# Shaping a minibinder against a bacterial PIN domain protein

The target is a bacterial PIN domain-containing protein.

Target sequence: MKILLDTHIFLWFISGDNRLSIDICNCIRDSGNEVYLSVVSIWECIVKYQLGKLPLPEPPEIYLPRQRNLHEIINLNVDEKSVTQLAKSPPLHRDPFDRMIICQALQHNLIIATVDKAIRNYQVRIL

Starting binder: MTAREILQIYLDKAQNGKLTPKEFDELSDLYYEMAEEDPGADEEINRIYVTIMLIFMKRTLQFLQ

Predicted starting complex, target first:
């Protein structure tokens, strides 16, 4: 499977948080799967950390890429097609970071790992 | 002020490297509220907001090497 992690799923995975279901955790660890983290998730964490809304053990610009690489999670950059699609779409979801992540999943045909029920309003595959 | 005038102020800040994370958070909430009240929001308004997002994201991420 080709899996795109949302930001919360990634943070729970790297911290060993019990809120991450064992099934999702096993999918992330399965070497037969391609697991991606969007650069948008790193951007979101930087913004929230600077606002004092996200406690992390180190600055996110150092910590998150290192943790992504340690777990062999693939970086997904933002391409022009995803940006153009977002600009043409009304905001169906409150969180602007999640809107971009959903657009990337659609554009790259990825399955989203998430617990957010609002994503069901999109024609996107959910793990 | 109109939605366009508000967004233009934030766009000018973003283009000059003066948009803070707090201001971006405030803008994002404001934009969502405007779109919720008028789901048929003007395509131009959506484009301006996404432009601000991209400028701010690019500036935030330029430190990742």
């Amino acid at each position: 499977m080709k899996i795109l992690l949302d930001t919360h799923i990634f943070l729970w995975f790297i911290s060993g948080d019990n809120r991450l279901s064992i099934d999702i955790c096993n999918c992330i660890r399965d070497s037969g799967n391609e697991v991606y983290l969007s650069v948008v998730s790193i951007w979101e964490c930087i913004v929230k950390y600077q606002l004092g809304k996200l406690p992390l053990p180190e600055p996110p610009e150092i910590y998150l890429p290192r943790q992504r690489n340690l777990h062999e999670i693939i970086n997904l950059n933002v391409d022009e097609k995803s940006v153009t699609q977002l600009a043409k779409s009304p905001p169906l979801h409150r969180d602007p970071f999640d809107r971009m992540i959903i657009c990337q999943a659609l554009q790259h045909n990825l399955i989203i790992a998430t617990v957010d029920k609002a994503i069901r309003n999109y024609q996107v595959r959910i793990l | 002020m109109t939605a366009r005038e508000i967004l233009q102020i934030y766009l000018d800040k973003a283009q000059n490297g003066k948009l803070t994370p707090k201001e971006f958070d405030e803008l994002s909430d404001l934009y969502y509220e405007m779109a919720e009240e008028d789901p048929g929001a003007d395509e131009e308004i959506n484009r301006i907001y996404v432009t601000i997002m991209l400028i701010f994201m690019k500036r935030t991420l330029q430190f990742l090497q």

All structures and outcomes here are computed predictions, and none has been tested by experiment.

## Where the helices meet the target

What happens when the binder takes F24L, F56K, L61Y and L64H together? Predicted affinity is far lower than for the starting design, which remains the baseline, the best design so far. The binder's F24 (helix 2), F56 and L61 (helix 3) originally lie against target W43, while its L64 meets target E61. The variant cannot be placed reliably, perhaps because the nonpolar cover over that tryptophan is disturbed.

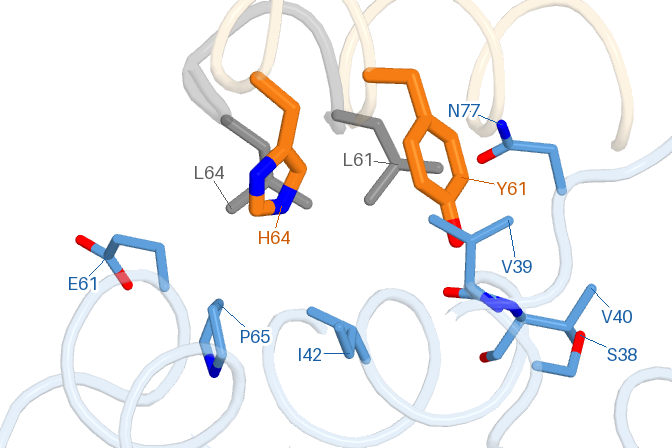
L61Y and L64H overlaid on the baseline pose near target V39, I42 and E61, with old side chains gray, new ones orange and target residues blue. These views use one predicted model apiece and draw its polar contacts as dashes; the description keeps to bonds found in a majority of the models.

Does Q8N, in the binder's helix 1, matter? It is predicted to make essentially no difference, and the baseline keeps Q8. Neither amide makes lasting contact with the target, which probably explains why shortening the side chain is harmless.

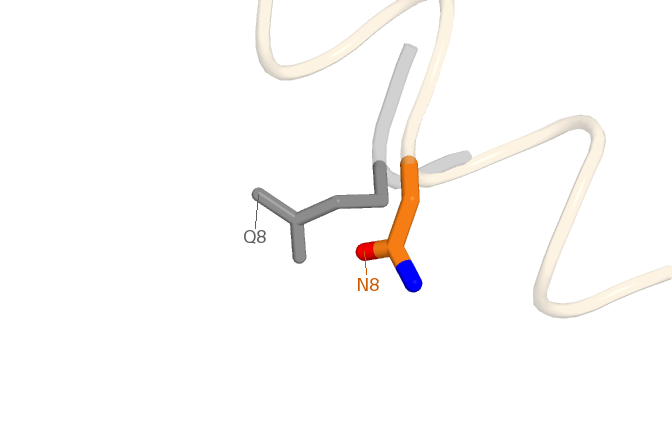
Q8N on the binder, with no target residue near enough to draw.

How about D25W in helix 2 with Y49L in helix 3? This variant is predicted to bind more weakly. Binder D25 touches target L51 and forms a salt bridge with target K53, whereas the uncharged tryptophan leans on target K48. Leucine at 49 also gives up faint contacts with target P96 and R99. Losing the charge pair is one plausible cost.

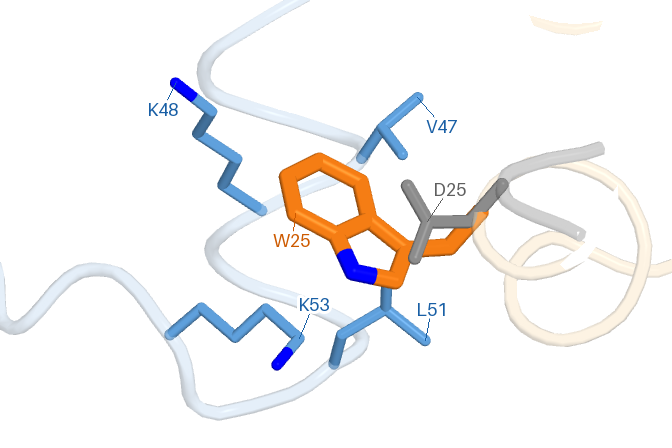
D25W beside target K48, L51 and K53.

Can helix 2 take P21V and F24I? The pair is predicted to be harmful. In the baseline, binder P21 rests on target Q50 and L51, and binder F24 on target W43. The variant's position is uncertain, but these branched side chains may fit less well than the rings they replace.

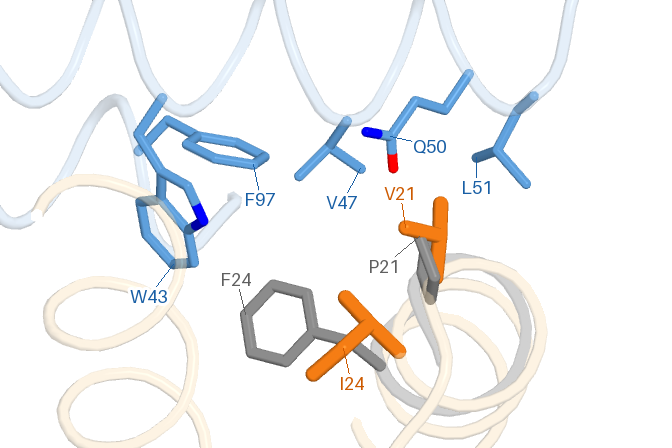
P21V and F24I near target W43, Q50, L51 and F97.

What do F24M, Y32W, M53A and L61V do together? They lower predicted affinity sharply, leaving no dependable binding geometry. Three of the original residues touch target W43, while binder Y32 lies along target H93 and R94. Shorter side chains at 53 and 61 could leave gaps, though no single change can be blamed.

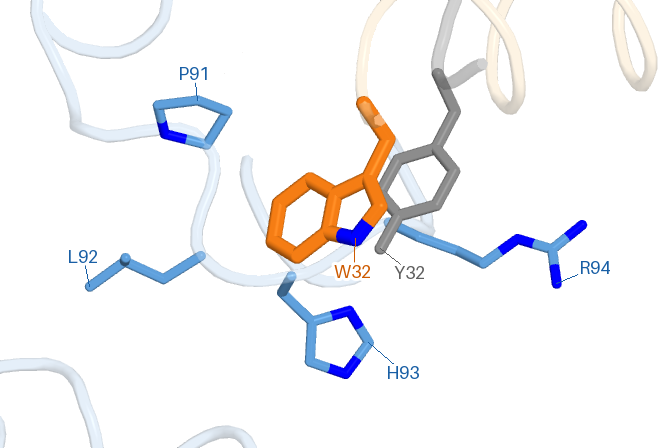
Y32W beside target P91, H93 and R94.

## Around the target's W43

How does the binder fare with P21R and F56Y? It is predicted to bind much more weakly. Arginine brings charge where proline met target Q50 and L51, and tyrosine adds a hydroxyl to a ring that lay against target W43 and V47. Either might fit poorly, but the modelled complex is too uncertain to tell.

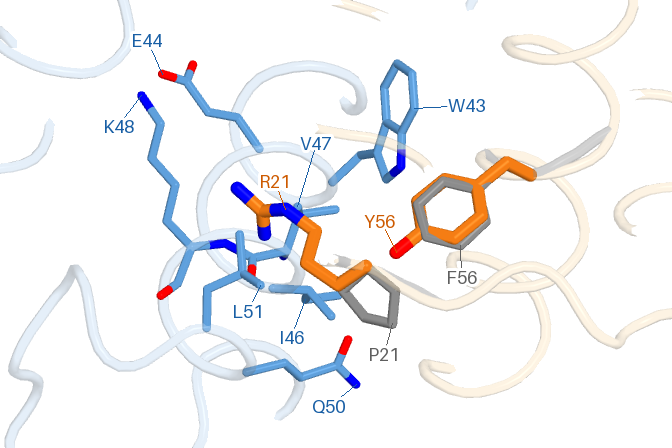
P21R and F56Y overlaid on the baseline pose near target W43, V47, Q50 and L51.

What about F56H alone? Predicted affinity is higher, and this variant becomes the baseline. Phenylalanine offered only nonpolar contact with target W43 and V47. Histidine lets go of V47 but stays against W43 and adds a hydrogen bond to it, so a compact polar ring appears to suit this spot. Elsewhere, binder F24 gains target F97, and binder F63 meets target I46 and takes over target E61 from binder L64.

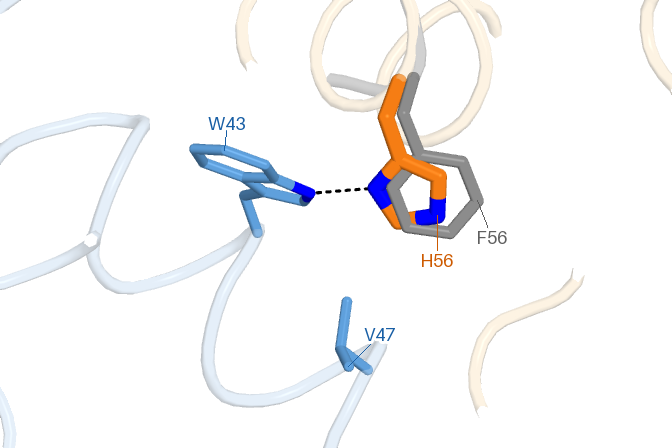
F56H next to target W43 and V47.

Can the end of helix 3 accept L61Y and F63H? Together they are predicted to be very harmful, and no trustworthy complex emerges. Binder L61 had nestled among target V39, I42 and W43, with binder F63 against target I46 and E61. This largely greasy surface may be a poor home for more polar side chains.

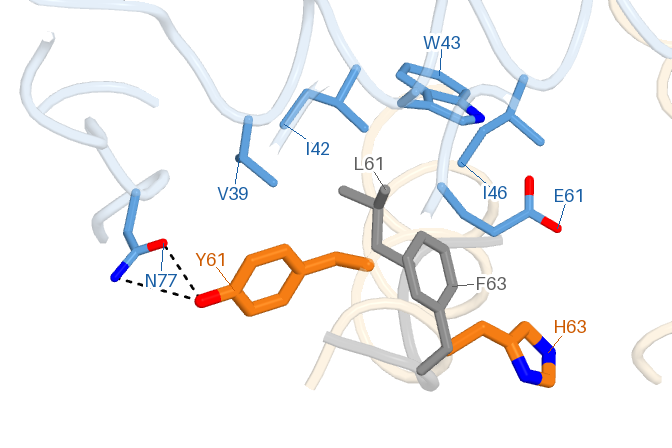
L61Y and F63H among target V39, I42, W43, I46 and E61.

What does H56Q, a different polar side chain, do? The binder is predicted to bind more weakly. Glutamine can form hydrogen bonds, yet here it only grazes target W43 and makes none. The contacts of binder F24 with target F97 and binder L61 with target I42 also go. Polarity alone seems insufficient, and histidine's rigid ring may be what supplies both packing and bond geometry.

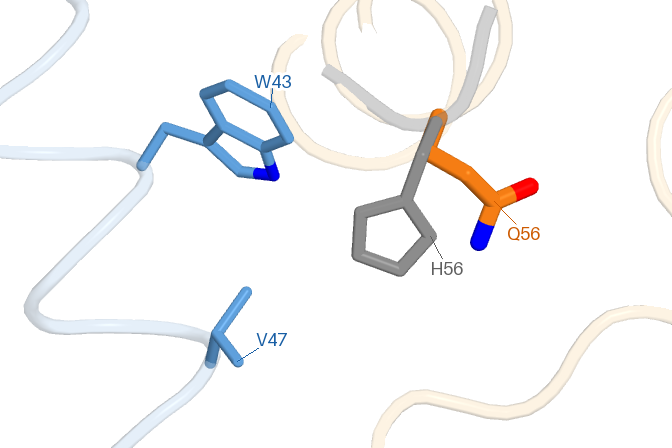
H56Q next to target W43 and V47.

## The middle of helix 3

What follows from D25R, M53L, L54W and M57L? Predicted affinity is lower. Arginine at 25 loses the salt bridge to target K53, as expected for like charges. Leucine at 53 keeps target W43 but no longer reaches L86 or P96, and binder N46 loses a hydrogen bond to the backbone of target S89. These losses may outweigh the rest: tryptophan at 54 adds target D79 to V83, and leucine at 57 retains target W43 and V78.

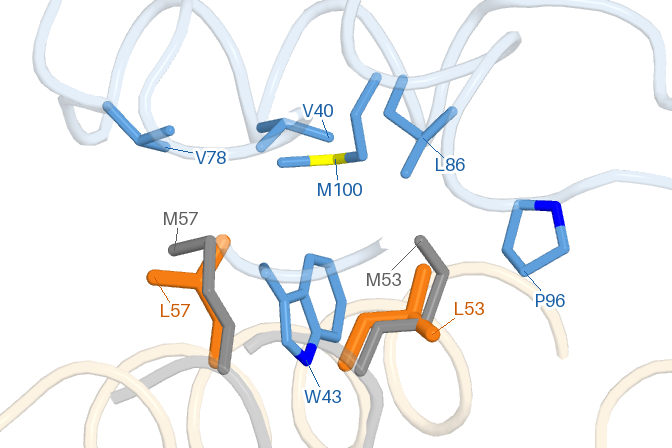
M53L and M57L near target W43, V78, L86 and P96.

How do K22I and M53Y fare? Modelled binding is far weaker, with no reliable placement on the target. Binder K22 only brushed target L51, whereas binder M53 sat between target W43, L86 and P96. That makes the bulky tyrosine the likelier cause, though the pair cannot prove it.

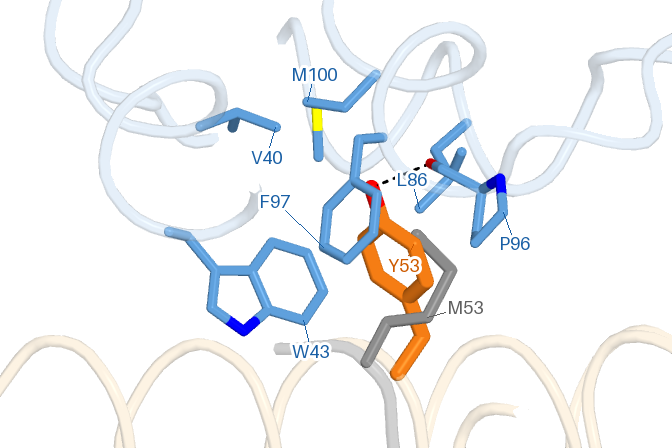
M53Y among target W43, L86, P96 and F97.

And M53V by itself? This single change is predicted to be very harmful. Valine still touches target W43 but falls short of L86 and P96, and the bond from binder N46 to target S89 disappears. Methionine's long, flexible, unbranched chain seems suited to spanning this site.

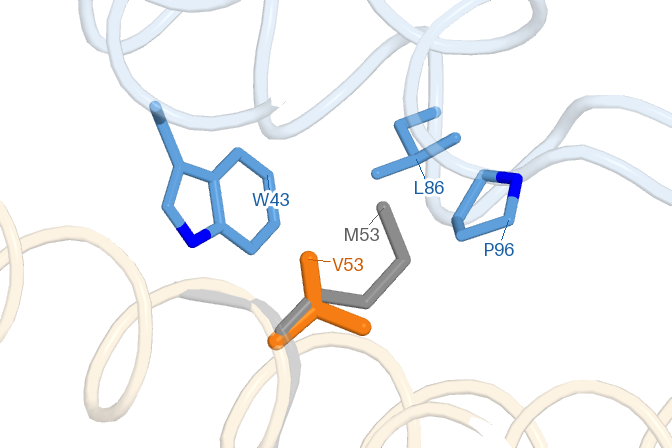
M53V with target W43, L86 and P96.

What if helix 3 carries R47M and M57Y? Predicted affinity drops steeply, and the bound arrangement becomes uncertain. Binder R47 had only a glancing contact with target A87, while binder M57 lay against target W43 and V78. A stiff aromatic ring may be hard to fit there.

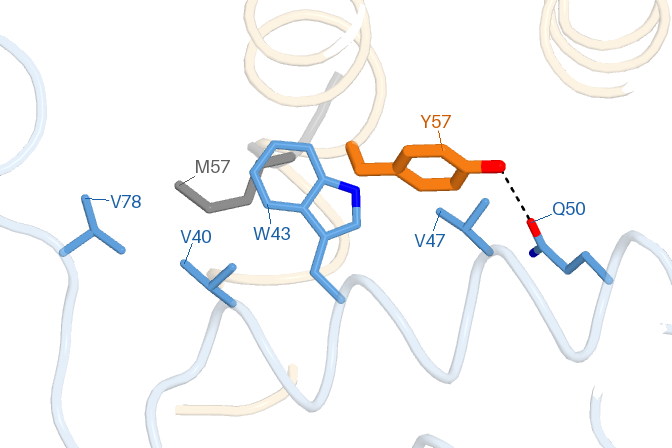
M57Y near target V40, W43 and V78.

## The target's loops and their surroundings

What comes of lengthening two binder side chains with D25E and N46Q? The variant is predicted to bind much more tightly and becomes the baseline. Glutamate keeps the salt bridge to target K53 but leaves L51. Glutamine, in helix 3, gives up asparagine's hydrogen bonds to the backbone of target A87 and S89. Binder V50 trades target L86 for V83, and other packing is lost, so the contacts do not explain the gain.

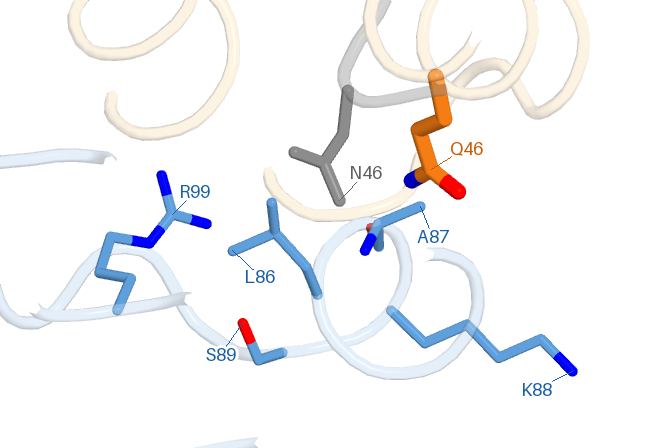
N46Q near target A87, S89 and R99.

What about Y31F, Y49F and L54V, along with the reversal Q46N? The set is predicted to be helpful, and all four join E25 in the baseline. Binder N46 now hydrogen-bonds to target R99 and the backbone of target L86, A87 and S89. Binder F31 and F49 settle on target P91 and P96 respectively, where the tyrosines hardly engaged the target, and binder V54 keeps target V83. Aromatic rings often pack well on proline, but the credit here cannot be divided.

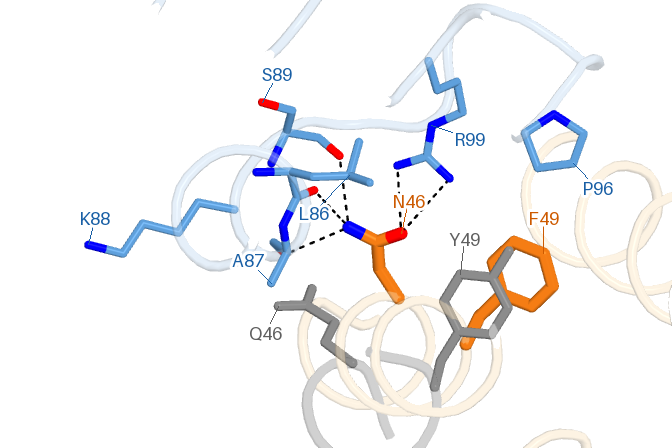
Q46N and Y49F with target L86, A87, S89, P96 and R99.

## Across helices 2 and 3

How does this baseline respond to K22F, F24V, M53L and T60Y? It is predicted to bind far more weakly, and its new contacts cannot be read with confidence. Binder K22 was peripheral, but F24, M53 and T60 all touched target W43, with F24 also reaching target P96 and F97. Reshaping so much of that cluster probably spoils the fit.

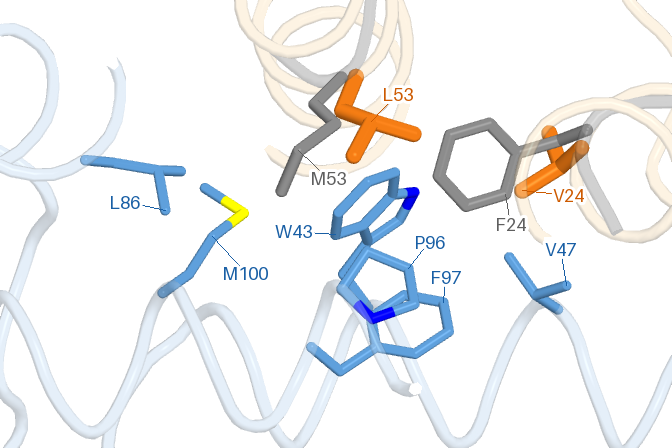
M53L and F24V around target W43, L86, P96 and F97.

What happens with Y32E and the reversal H56F? Predicted affinity is much lower. Glutamate at 32 still touches target R94 but loses H93, and binder D29 loses its salt bridge to that same arginine. Phenylalanine at 56 regains target V47 but cannot hydrogen-bond to W43. The earlier F56H result suggests that the reversal accounts for part of the drop.

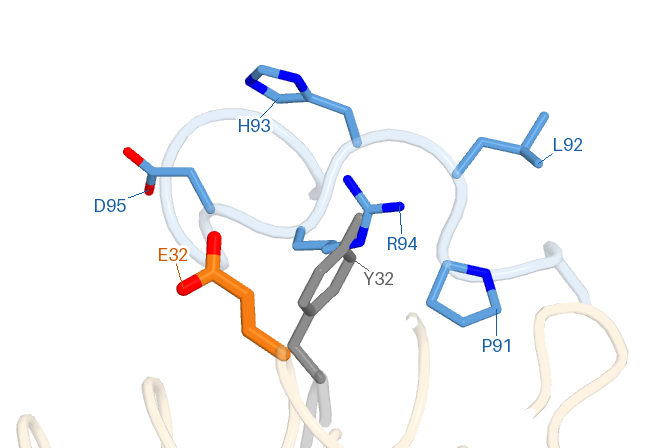
Y32E beside target H93, R94 and D95.

Do F24Y, Y32F, V50K and L64F suit the target? The combination is predicted to be strongly harmful, with no well-defined docking. Lysine puts a charge where binder V50 met the nonpolar target L86 and A87, a possible penalty. The other changes alter residues that touched target W43 (position 24), H93 and R94 (position 32), and I42 (position 64), so the cause remains open.

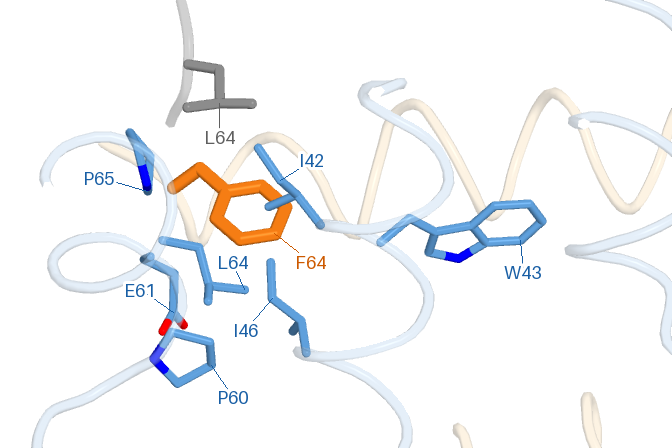
The binder's L64F overlaid on the baseline pose near target I42, I46, E61 and P65.

What do M53S and I55V do? Predicted binding is weaker, so neither is kept. Serine only skims target W43 and misses L86 and P96, while position 55 has no stable target contact either way, pointing to the lost methionine. Binder Y32 gains a hydrogen bond to the backbone of target H93, and binder E36 replaces D29 as the partner of target R94, which may cushion the loss.

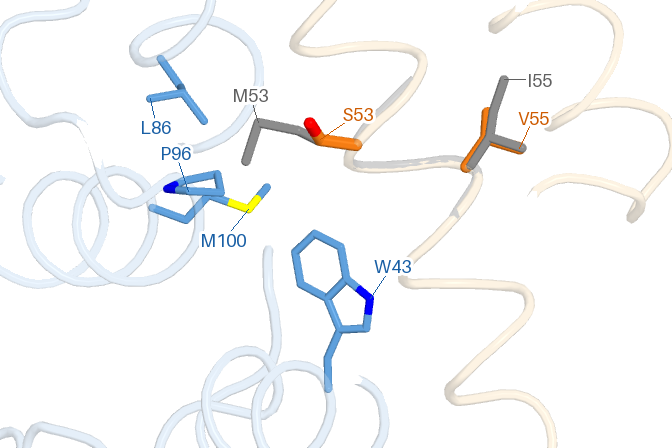
M53S and I55V with target W43, L86, P96 and M100.

## What this target wants

The best design overall carries D25E, Y31F, Y49F, L54V and F56H. It has a confidently modelled interface and is predicted to bind much more tightly than the start.

Final binder: MTAREILQIYLDKAQNGKLTPKEFEELSDLFYEMAEEDPGADEEINRIFVTIMVIHMKRTLQFLQ

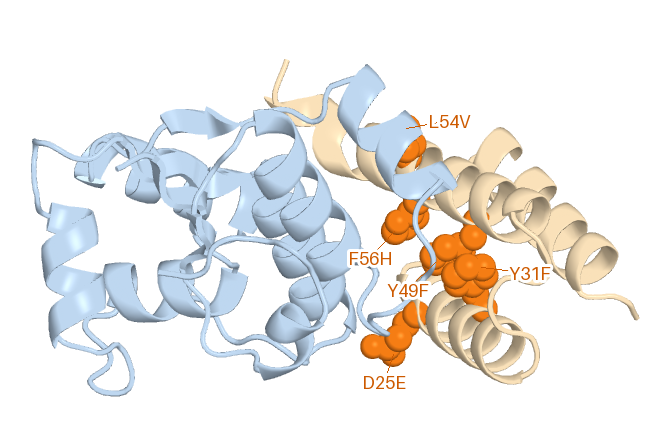
The final complex, with the target pale blue, the binder pale orange and side chains that differ from the start as orange spheres.

The predictions favor a mostly nonpolar cradle around target W43, built from binder F24, M53, H56, M57, T60 and L61. Single changes give the clearest evidence at two positions. At 53, methionine reaches across to target L86 and P96, which valine cannot. At 56, histidine combines packing with a hydrogen bond and is favored over both phenylalanine and glutamine.

Support for the surrounding positions comes from grouped changes and is less certain. The predictions favor an acidic residue at binder position 25 facing target K53, phenylalanines at 31 and 49 against target prolines, tyrosine at 32 along target H93 and R94, and small nonpolar side chains at 50 and 54. Asparagine at 46 can bond to the target backbone, although a variant with glutamine also does well.

They argue against replacing binder M53, and every variant that alters binder P21, F24, Y32, M57 or L61 also has lower predicted affinity, always alongside other changes. Above all, they favor keeping extra bulk, new charge and empty space away from the target's W43.